The starting design is a 119-residue nanobody (VHH) that sits against a largely helical face of HycH, a formate hydrogenlyase maturation protein from Gammaproteobacteria. All structures here are modelled, and the effects on binding are predicted from them, not measured.

Target sequence: MADQVFFYRLSRKFVDEQFDVPEEAKEVMYYSLAIGHHLGIVDCLSADLVCPLTGYRDWVAKLPEGSEARRKMEGFLTFGEITVYREHCHMLACAFDRLRKAQGVLDEQQLGWTDTFMDQLTALYNDPHMYLMVRSR

Starting design: QVQLQESGGGLVQAGGSLRLSCAASGFTLSPYGSGWYRQAPGKEREFVAWIFTRGNTFYADSVKGRFTISRDNAKNTVYLQMNSLKPEDTAVYYCARVDPSDGRFFFYWGQGTQVTVSS

The predicted pose of the binder on its target:
């Protein structure tokens, strides 16, 4: 069982002539190419958000039961990986924006994760080539 | 009672500008994300713009660069500045606030304000 959840920002832009891949990122780059994710490699070299699996589960459980946002985020717990595209951003951002303003619901750590995730969703919405991948590794 | 009241709509020539206002009453707007949708005759209601509680904004591709959403918390009001208007922008514009129990459905809609852009 994985003990951490990683939120990678990826790009559909091709890696072009201006970019050298850092040595520590080559393994992730080759894995991504092998599974057909070559367009996002340059931007997936580090996770912007990492949280413990138990923390992720508790955080997601605070989203309204039956909501699309909760179903989307629970998909990681069911399938081990989810992808967040631009069309998901407004729905997710609305849910987490409201959640972070709910008195006494999120602890300090979860507020930090929420703020980082909201920044990721804003970046995705403003760049049609970007998406997120939420993975155990 | 919780209400959202839009104003500022009207008839304008293509290339013109309008500023819509949405005043909230019966609740404080600042803890909620809010924004605008529009509905043209015979079409489904579509997203226009949104401002989140941290101030970040989303715009539909069809209005990006022409419309600006903003909020004045002291006046409990959200605004939509619409520039370079086109006949395709003709619609009833609705103000919306997120329903806390369902992040996808907006129970708190305004009554709408008509914007008509003539060519």
């Amino acid at each position: 069982m994985a003990d951490q959840v990683f939120f990678y920002r990826l790009s559909r832009k091709f890696v072009d002539e201006q970019f050298d891949v850092p040595e520590e990122a080559k393994e992730v780059m080759y894995y991504s190419l092998a599974i057909g994710h070559h367009l996002g490699i340059v931007d997936c070299l580090s996770a912007d958000l990492v949280c413990p699996l138990t923390g992720y589960r508790d955080w997601v459980a605070k989203l309204p039961e039956g909501s699309e946002a909760r179903r989307k985020m629970e998909g990681f717990l069911t399938f081990g990986e989810i992808t967040v595209y631009r069309e998901h951003c407004h729905m997710l951002a609305c849910a987490f924006d409201r959640l972070r303003k709910a008195q006494g619901v999120l602890d300090e750590q979860q507020l930090g994760w929420t703020d980082t995730f909201m920044d990721q969703l804003t970046a995705l919405y403003n760049d049609p080539h970007m998406y997120l991948m939420v993975r155990s590794r | 009672q919780v209400q959202l009241q839009e104003s500022g709509g009207g008839l304008v020539q293509a290339g013109g500008s309008l500023r819509l206002s949405c005043a909230a009453s019966g609740f404080t707007l600042s803890p909620y994300g809010s924004g605008w949708y529009r509905q043209a005759p015979g079409k489904e209601r579509e997203f226009v713009a949104w401002i989140f509680t941290r101030g970040n904004t989303f715009y539909a591709d069809s209005v990006k660069g022409r419309f600006t959403i903003s909020r004045d918390n002291a006046k409990n009001t959200v605004y939509l500045q619409m520039n370079s208007l086109k006949p395709e922008d003709t619609a009833v514009y609705y103000c919306a606030r997120v329903d806390p129990s369902d992040g996808r459905f907006f129970f708190y809609w305004g009554q709408g304000t008509q914007v008509t852009v003539s060519s």

Numbering runs sequentially along each chain, without an antibody scheme. The binder's CDR2 lays Trp50, Phe52 and Phe58 across a patch that includes target His90, Ala93 and Cys94. Beside them, binder Thr53 hydrogen-bonds to target Asp97 and Arg100, and binder Arg54 pairs with target Asp115 and Asp119. From the framework, Phe47 rests on target His90 and Tyr125, while Asp61 forms a salt bridge with target Arg86. Tyr32 in CDR1 meets target Arg98, and Val98 in CDR3 meets target Cys94.

Introduce Phe52Trp in CDR2 and what you get is a large decline in predicted binding. The phenylalanine lies against target His90, Ala93, Cys94, Asp97 and Met118, whereas the tryptophan variant cannot be placed reliably on the target. The larger indole may not fit this space between helices. The starting design remains the baseline.

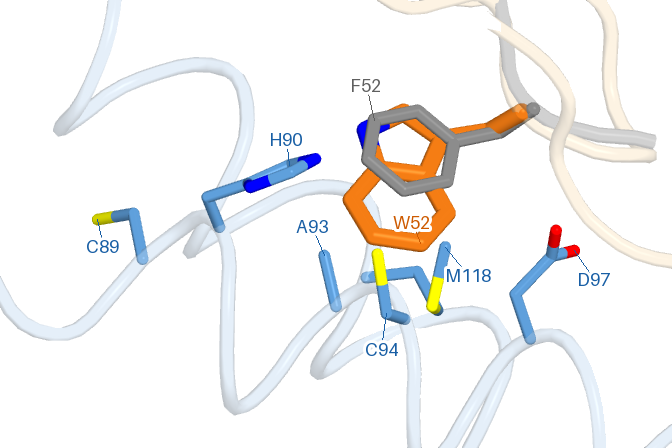
Phe52Trp overlaid on the earlier pose, with the old side chain gray, the new one orange, and target residues including His90, Ala93, Asp97 and Met118 blue. Here and below, any dashes link polar atoms that lie close in one sampled model; the description keeps to bonds found in a majority of the models.

The short version for Gly33Arg in CDR1: much worse predicted binding. The glycine only grazes target Asp97. An arginine might seem a natural partner for that acid, but the variant yields no dependable model of the complex. There is plausibly too little room for a long side chain here, and Gly33 stays.

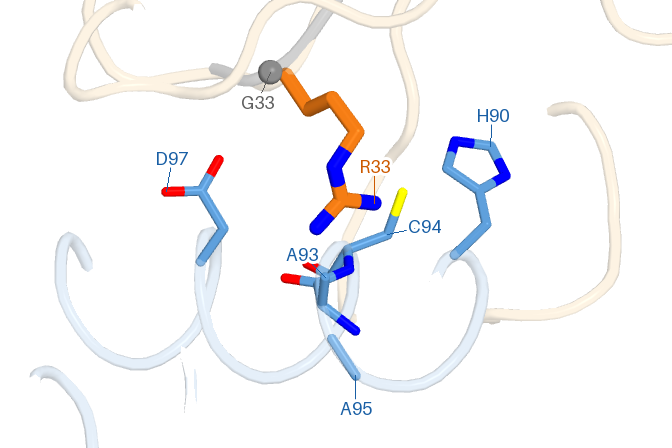
Gly33Arg overlaid on the earlier pose, near target Ala93, Cys94 and Asp97.

Annotation for Pro100Trp in CDR3: predicted to be affinity-enhancing. Proline hardly reaches target Arg98, while tryptophan spreads over target Pro64, Arg98, Leu99 and Ala102. Next door, binder Asp99 gains a salt bridge to target Arg98. The broad ring probably helps by covering nonpolar surface that proline leaves open. This variant becomes the baseline.

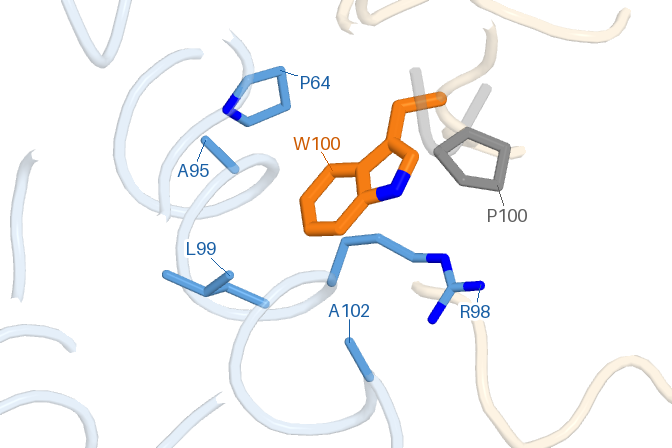
Pro100Trp with target Pro64, Ala95, Arg98, Leu99 and Ala102.

Put Arg54Tyr into CDR2 and the result is a steep fall in modelled binding. Arginine forms salt bridges with target Asp115 and Asp119, although it also lies against the like-charged target Arg100. With tyrosine, the binder's placement is uncertain. Losing the positive charge beside those acids is a likely cost, and the baseline keeps Arg54.

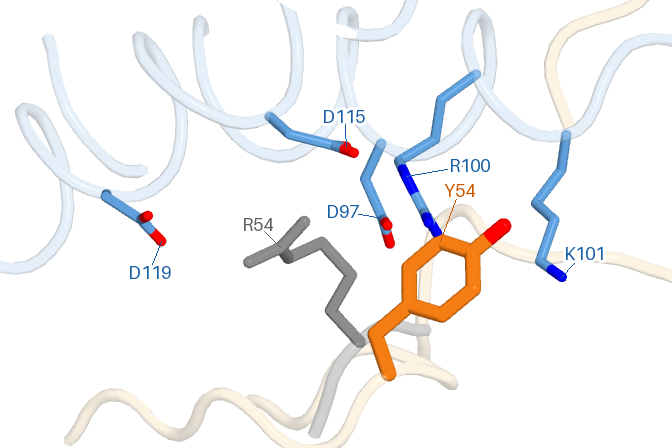
Arg54Tyr overlaid on the earlier pose, near target Arg100, Asp115 and Asp119.

In short, Phe58Thr in CDR2 is expected to bind far worse. The phenyl ring bridges target Cys89, His90 and Ala93 on one side and Thr122 and Tyr125 on the other. No trustworthy arrangement emerges for the threonine variant, whose short, partly polar side chain presumably cannot fill that gap. Phe58 is retained.

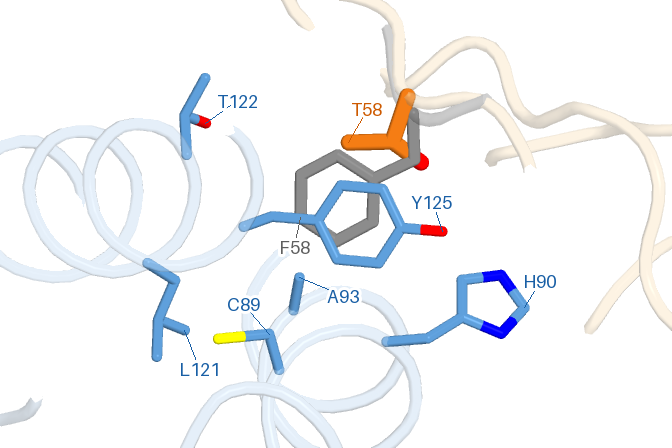
Phe58Thr overlaid on the earlier pose, among target His90, Ala93, Thr122 and Tyr125.

Annotation for Phe52Leu in CDR2: strongly affinity-reducing, by prediction. Leucine still touches target Ala93 and Asp97 but lets go of Cys94 and Met118, and binder Val98 also leaves target Cys94. Binder Arg54 picks up target Met118, and binder Asn56 adds a hydrogen bond to target Asp119 and packing against Thr122. These gains apparently cannot make up for the missing ring, so the baseline holds.

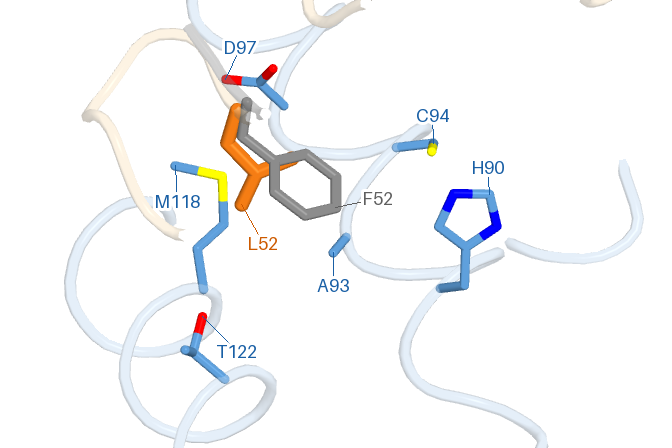
Phe52Leu with target His90, Ala93, Cys94, Asp97 and Met118.

Introduce Arg54Gln and what you get is a sharp drop in computed binding. Glutamine can donate hydrogen bonds, but it has no charge to reproduce arginine's salt bridges with target Asp115 and Asp119. The variant settles into no reliable position, suggesting that polarity alone is a poor substitute here. It is not carried forward.

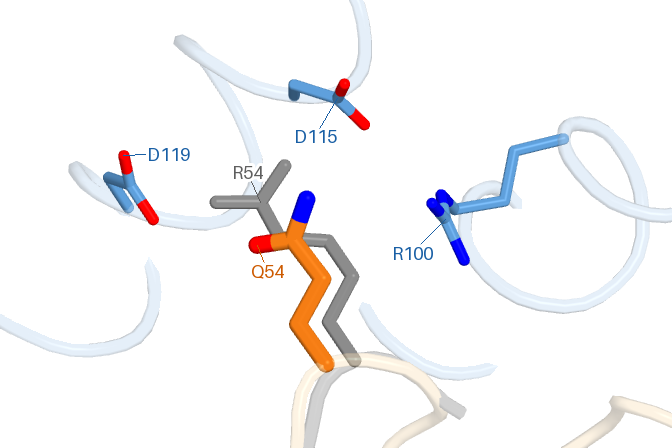
Arg54Gln overlaid on the earlier pose, beside target Arg100, Asp115 and Asp119.

The short version for Tyr59Ser in CDR2: no expected change in binding. This residue hydrogen-bonds to target Tyr125 through its backbone, and serine preserves that bond. A main-chain contact can survive a very different side chain, which probably explains the tolerance. The baseline keeps Tyr59.

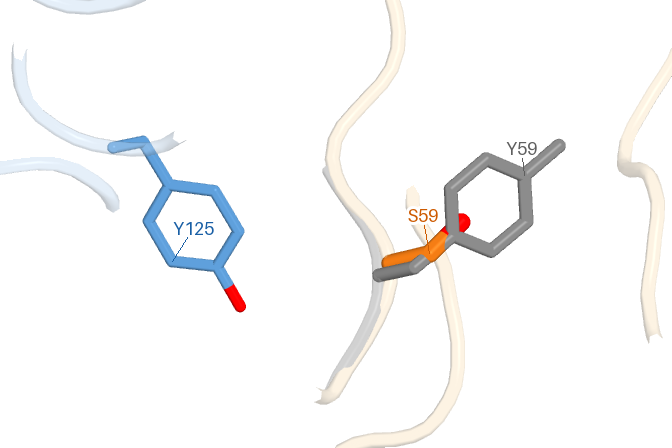
Tyr59Ser beside target Tyr125.

Trp100Phe in CDR3 is annotated as affinity-neutral in the prediction. The smaller ring holds on to target Pro64 and Arg98, gives up Leu99 and Ala102, and meets Ala95 instead. Either aromatic side chain seems able to cover the useful part of this patch. With nothing clearly gained, Trp100 stays.

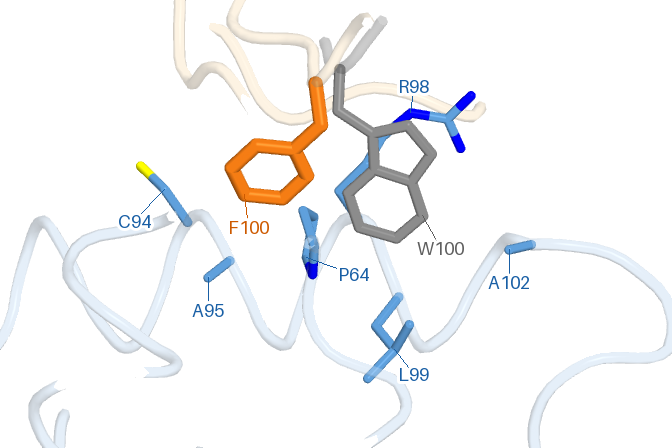
Trp100Phe with target Pro64, Ala95, Arg98, Leu99 and Ala102.

Make the replacement Val98Pro in CDR3 and predicted binding improves. Valine rests on target Cys94, whereas proline has no consistent contact with the target. Binder Asn56 gains a hydrogen bond to target Asp119, but binder Tyr59 loses its backbone bond to target Tyr125, and binder Phe105 comes off target Ala95. The contacts alone do not explain the gain; proline may restrict the loop to a favorable shape. Pro98 joins Trp100 in the baseline.

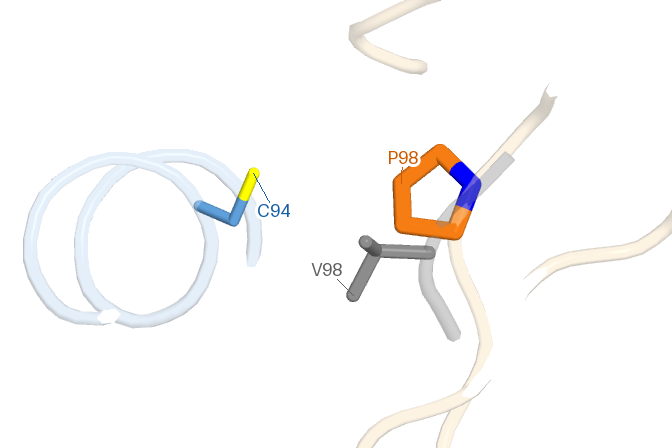
Val98Pro beside target Cys94.

The short version for Pro31Asp in CDR1: better predicted binding. Proline simply leans on target Lys101. Aspartate keeps that packing and adds a salt bridge to the lysine's positively charged tip, the probable source of the improvement. Asp31 is carried forward with Pro98 and Trp100.

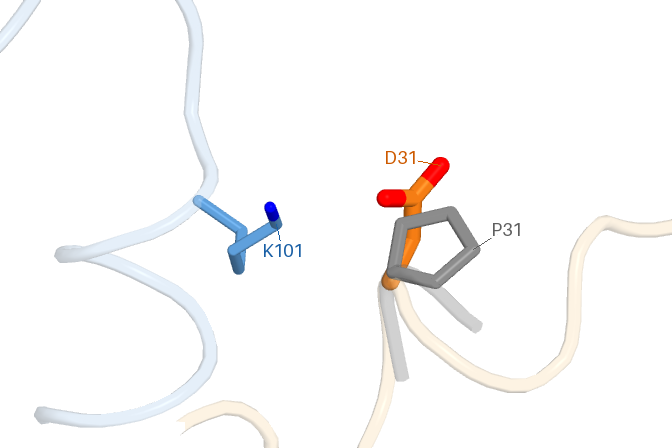
Pro31Asp beside target Lys101.

Annotation for Trp100Arg in CDR3: expected to be affinity-reducing. In the current baseline, tryptophan covers target Pro64, Cys94, Ala95 and Arg98, while arginine finds no lasting contact. A flexible, charged chain seems ill suited to this mostly nonpolar patch, and target Arg98 may also repel it. The baseline is unchanged.

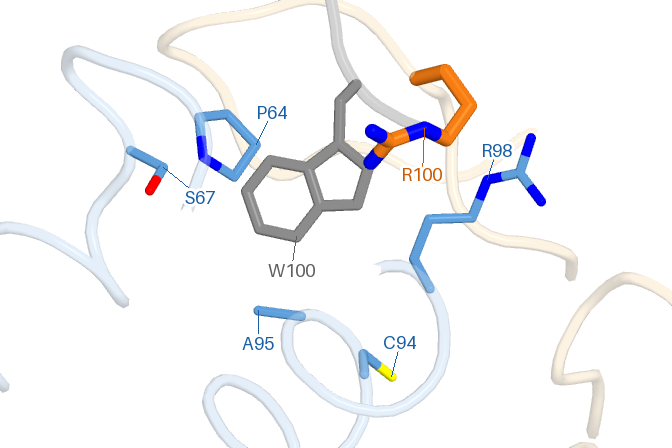
Trp100Arg with target Pro64, Ser67, Cys94, Ala95 and Arg98.

Introduce Phe52Leu again, now alongside Asp31 and Pro98, and what you get is a large decline in predicted binding. This time leucine reaches target Met118 as well as Ala93 and Asp97, but it misses His90 and Cys94, and binder Phe58 loses target Leu121. Both leucine variants give up Cys94, which suggests that the flat ring's reach along this helix matters. Phe52 stays.

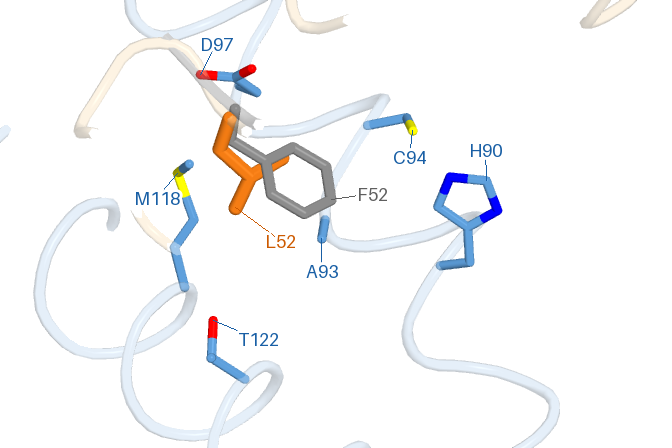
Phe52Leu among target His90, Ala93, Cys94, Asp97, Met118 and Thr122.

In brief, Arg54Gly in CDR2 is predicted to weaken binding. Glycine only brushes target Asp97 and Arg100, and the salt bridges to Asp115 and Asp119 disappear. Any relief from repulsion by target Arg100 appears too small to compensate. The penalty is milder than with tyrosine or glutamine, although those variants come from an earlier baseline. Arg54 is retained.

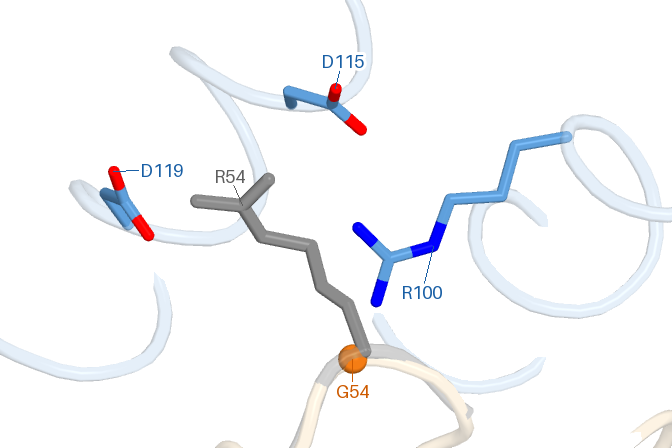
Arg54Gly with target Arg100, Asp115 and Asp119.

Annotation for Ser30Glu in CDR1: predicted to be affinity-neutral. Serine and glutamate alike make only glancing contact with target Lys101. Unlike the neighboring binder Asp31, the new acid forms no salt bridge, so a complementary charge seems to need the right placement to help. The baseline keeps Ser30.

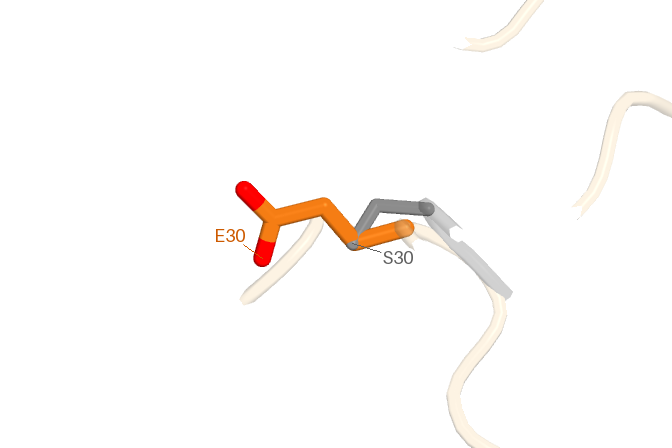
Ser30Glu, with no target residue near enough to be drawn.

Bring in Ser30Trp and there is no real shift in modelled binding. Even this bulky ring only skims target Lys101, as serine does. Position 30 probably lies at the rim of the interface, with room to spare and little to grip. The replacement is not adopted.

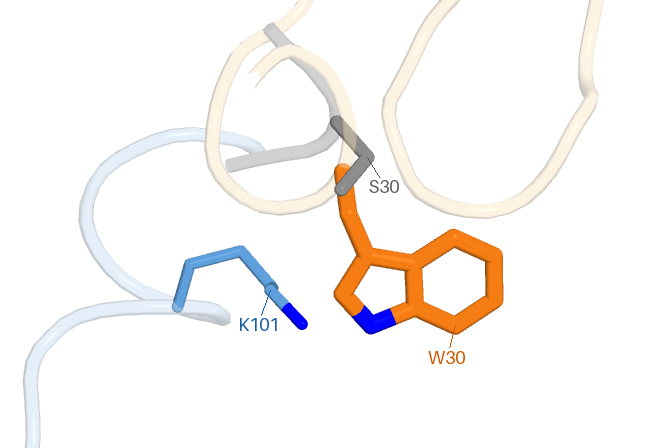
Ser30Trp near target Lys101.

The short version for Phe58Leu in CDR2: about the same predicted binding. Leucine maintains packing against target His90, Thr122 and Tyr125 while giving up Cys89, Ala93 and Leu121. Set beside the threonine result on an earlier baseline, this suggests that the position needs hydrophobic bulk but can do without an aromatic ring. Phe58 remains.

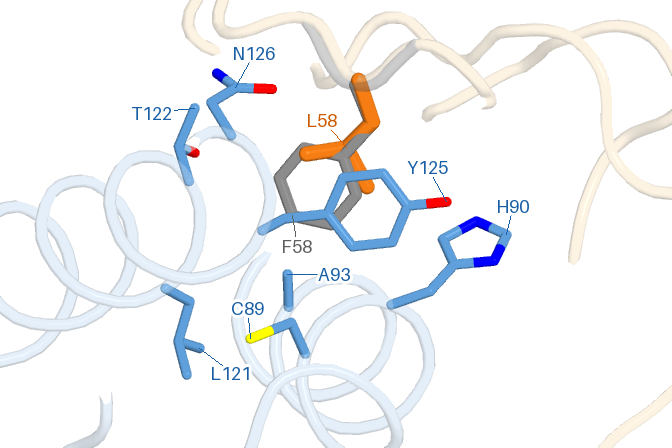
Phe58Leu among target Cys89, His90, Ala93, Leu121, Thr122 and Tyr125.

The best design of the series combines Pro31Asp, Val98Pro and Pro100Trp. It is predicted to bind far better than the starting design, and its interface is modelled with confidence.

Final design: QVQLQESGGGLVQAGGSLRLSCAASGFTLSDYGSGWYRQAPGKEREFVAWIFTRGNTFYADSVKGRFTISRDNAKNTVYLQMNSLKPEDTAVYYCARPDWSDGRFFFYWGQGTQVTVSS

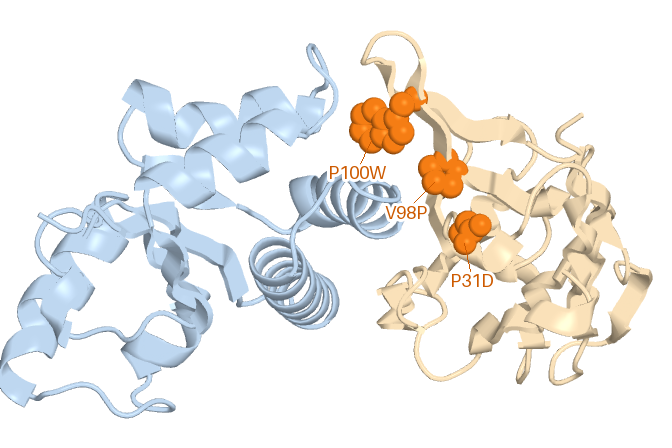
The whole final complex, with the target pale blue, the binder pale orange, and the side chains changed by Pro31Asp, Val98Pro and Pro100Trp as orange spheres.

Against this face of HycH, the predictions favor a hydrophobic center flanked by well-placed charges. CDR2 carries much of the interface. Binder position 52 does best with phenylalanine against target Ala93, Cys94 and Met118, while position 58 accepts phenylalanine or leucine against target His90, Thr122 and Tyr125. Arginine at binder position 54 complements target Asp115 and Asp119, and aspartate at position 31 in CDR1 complements target Lys101. In CDR3, the preference is for tryptophan or phenylalanine at position 100, facing target Pro64 and Arg98, and for proline at position 98, perhaps for loop shape. Binder Tyr32, Phe47, Trp50, Thr53, Asn56 and Asp61 also contact the target, though no variant tests them.

The predictions argue against tryptophan or leucine at binder position 52, an uncharged residue at 54, a small polar one such as threonine at 58, and arginine at either 33 or 100. Positions 30 and 59 tolerate the replacements tried, with no expected gain in binding.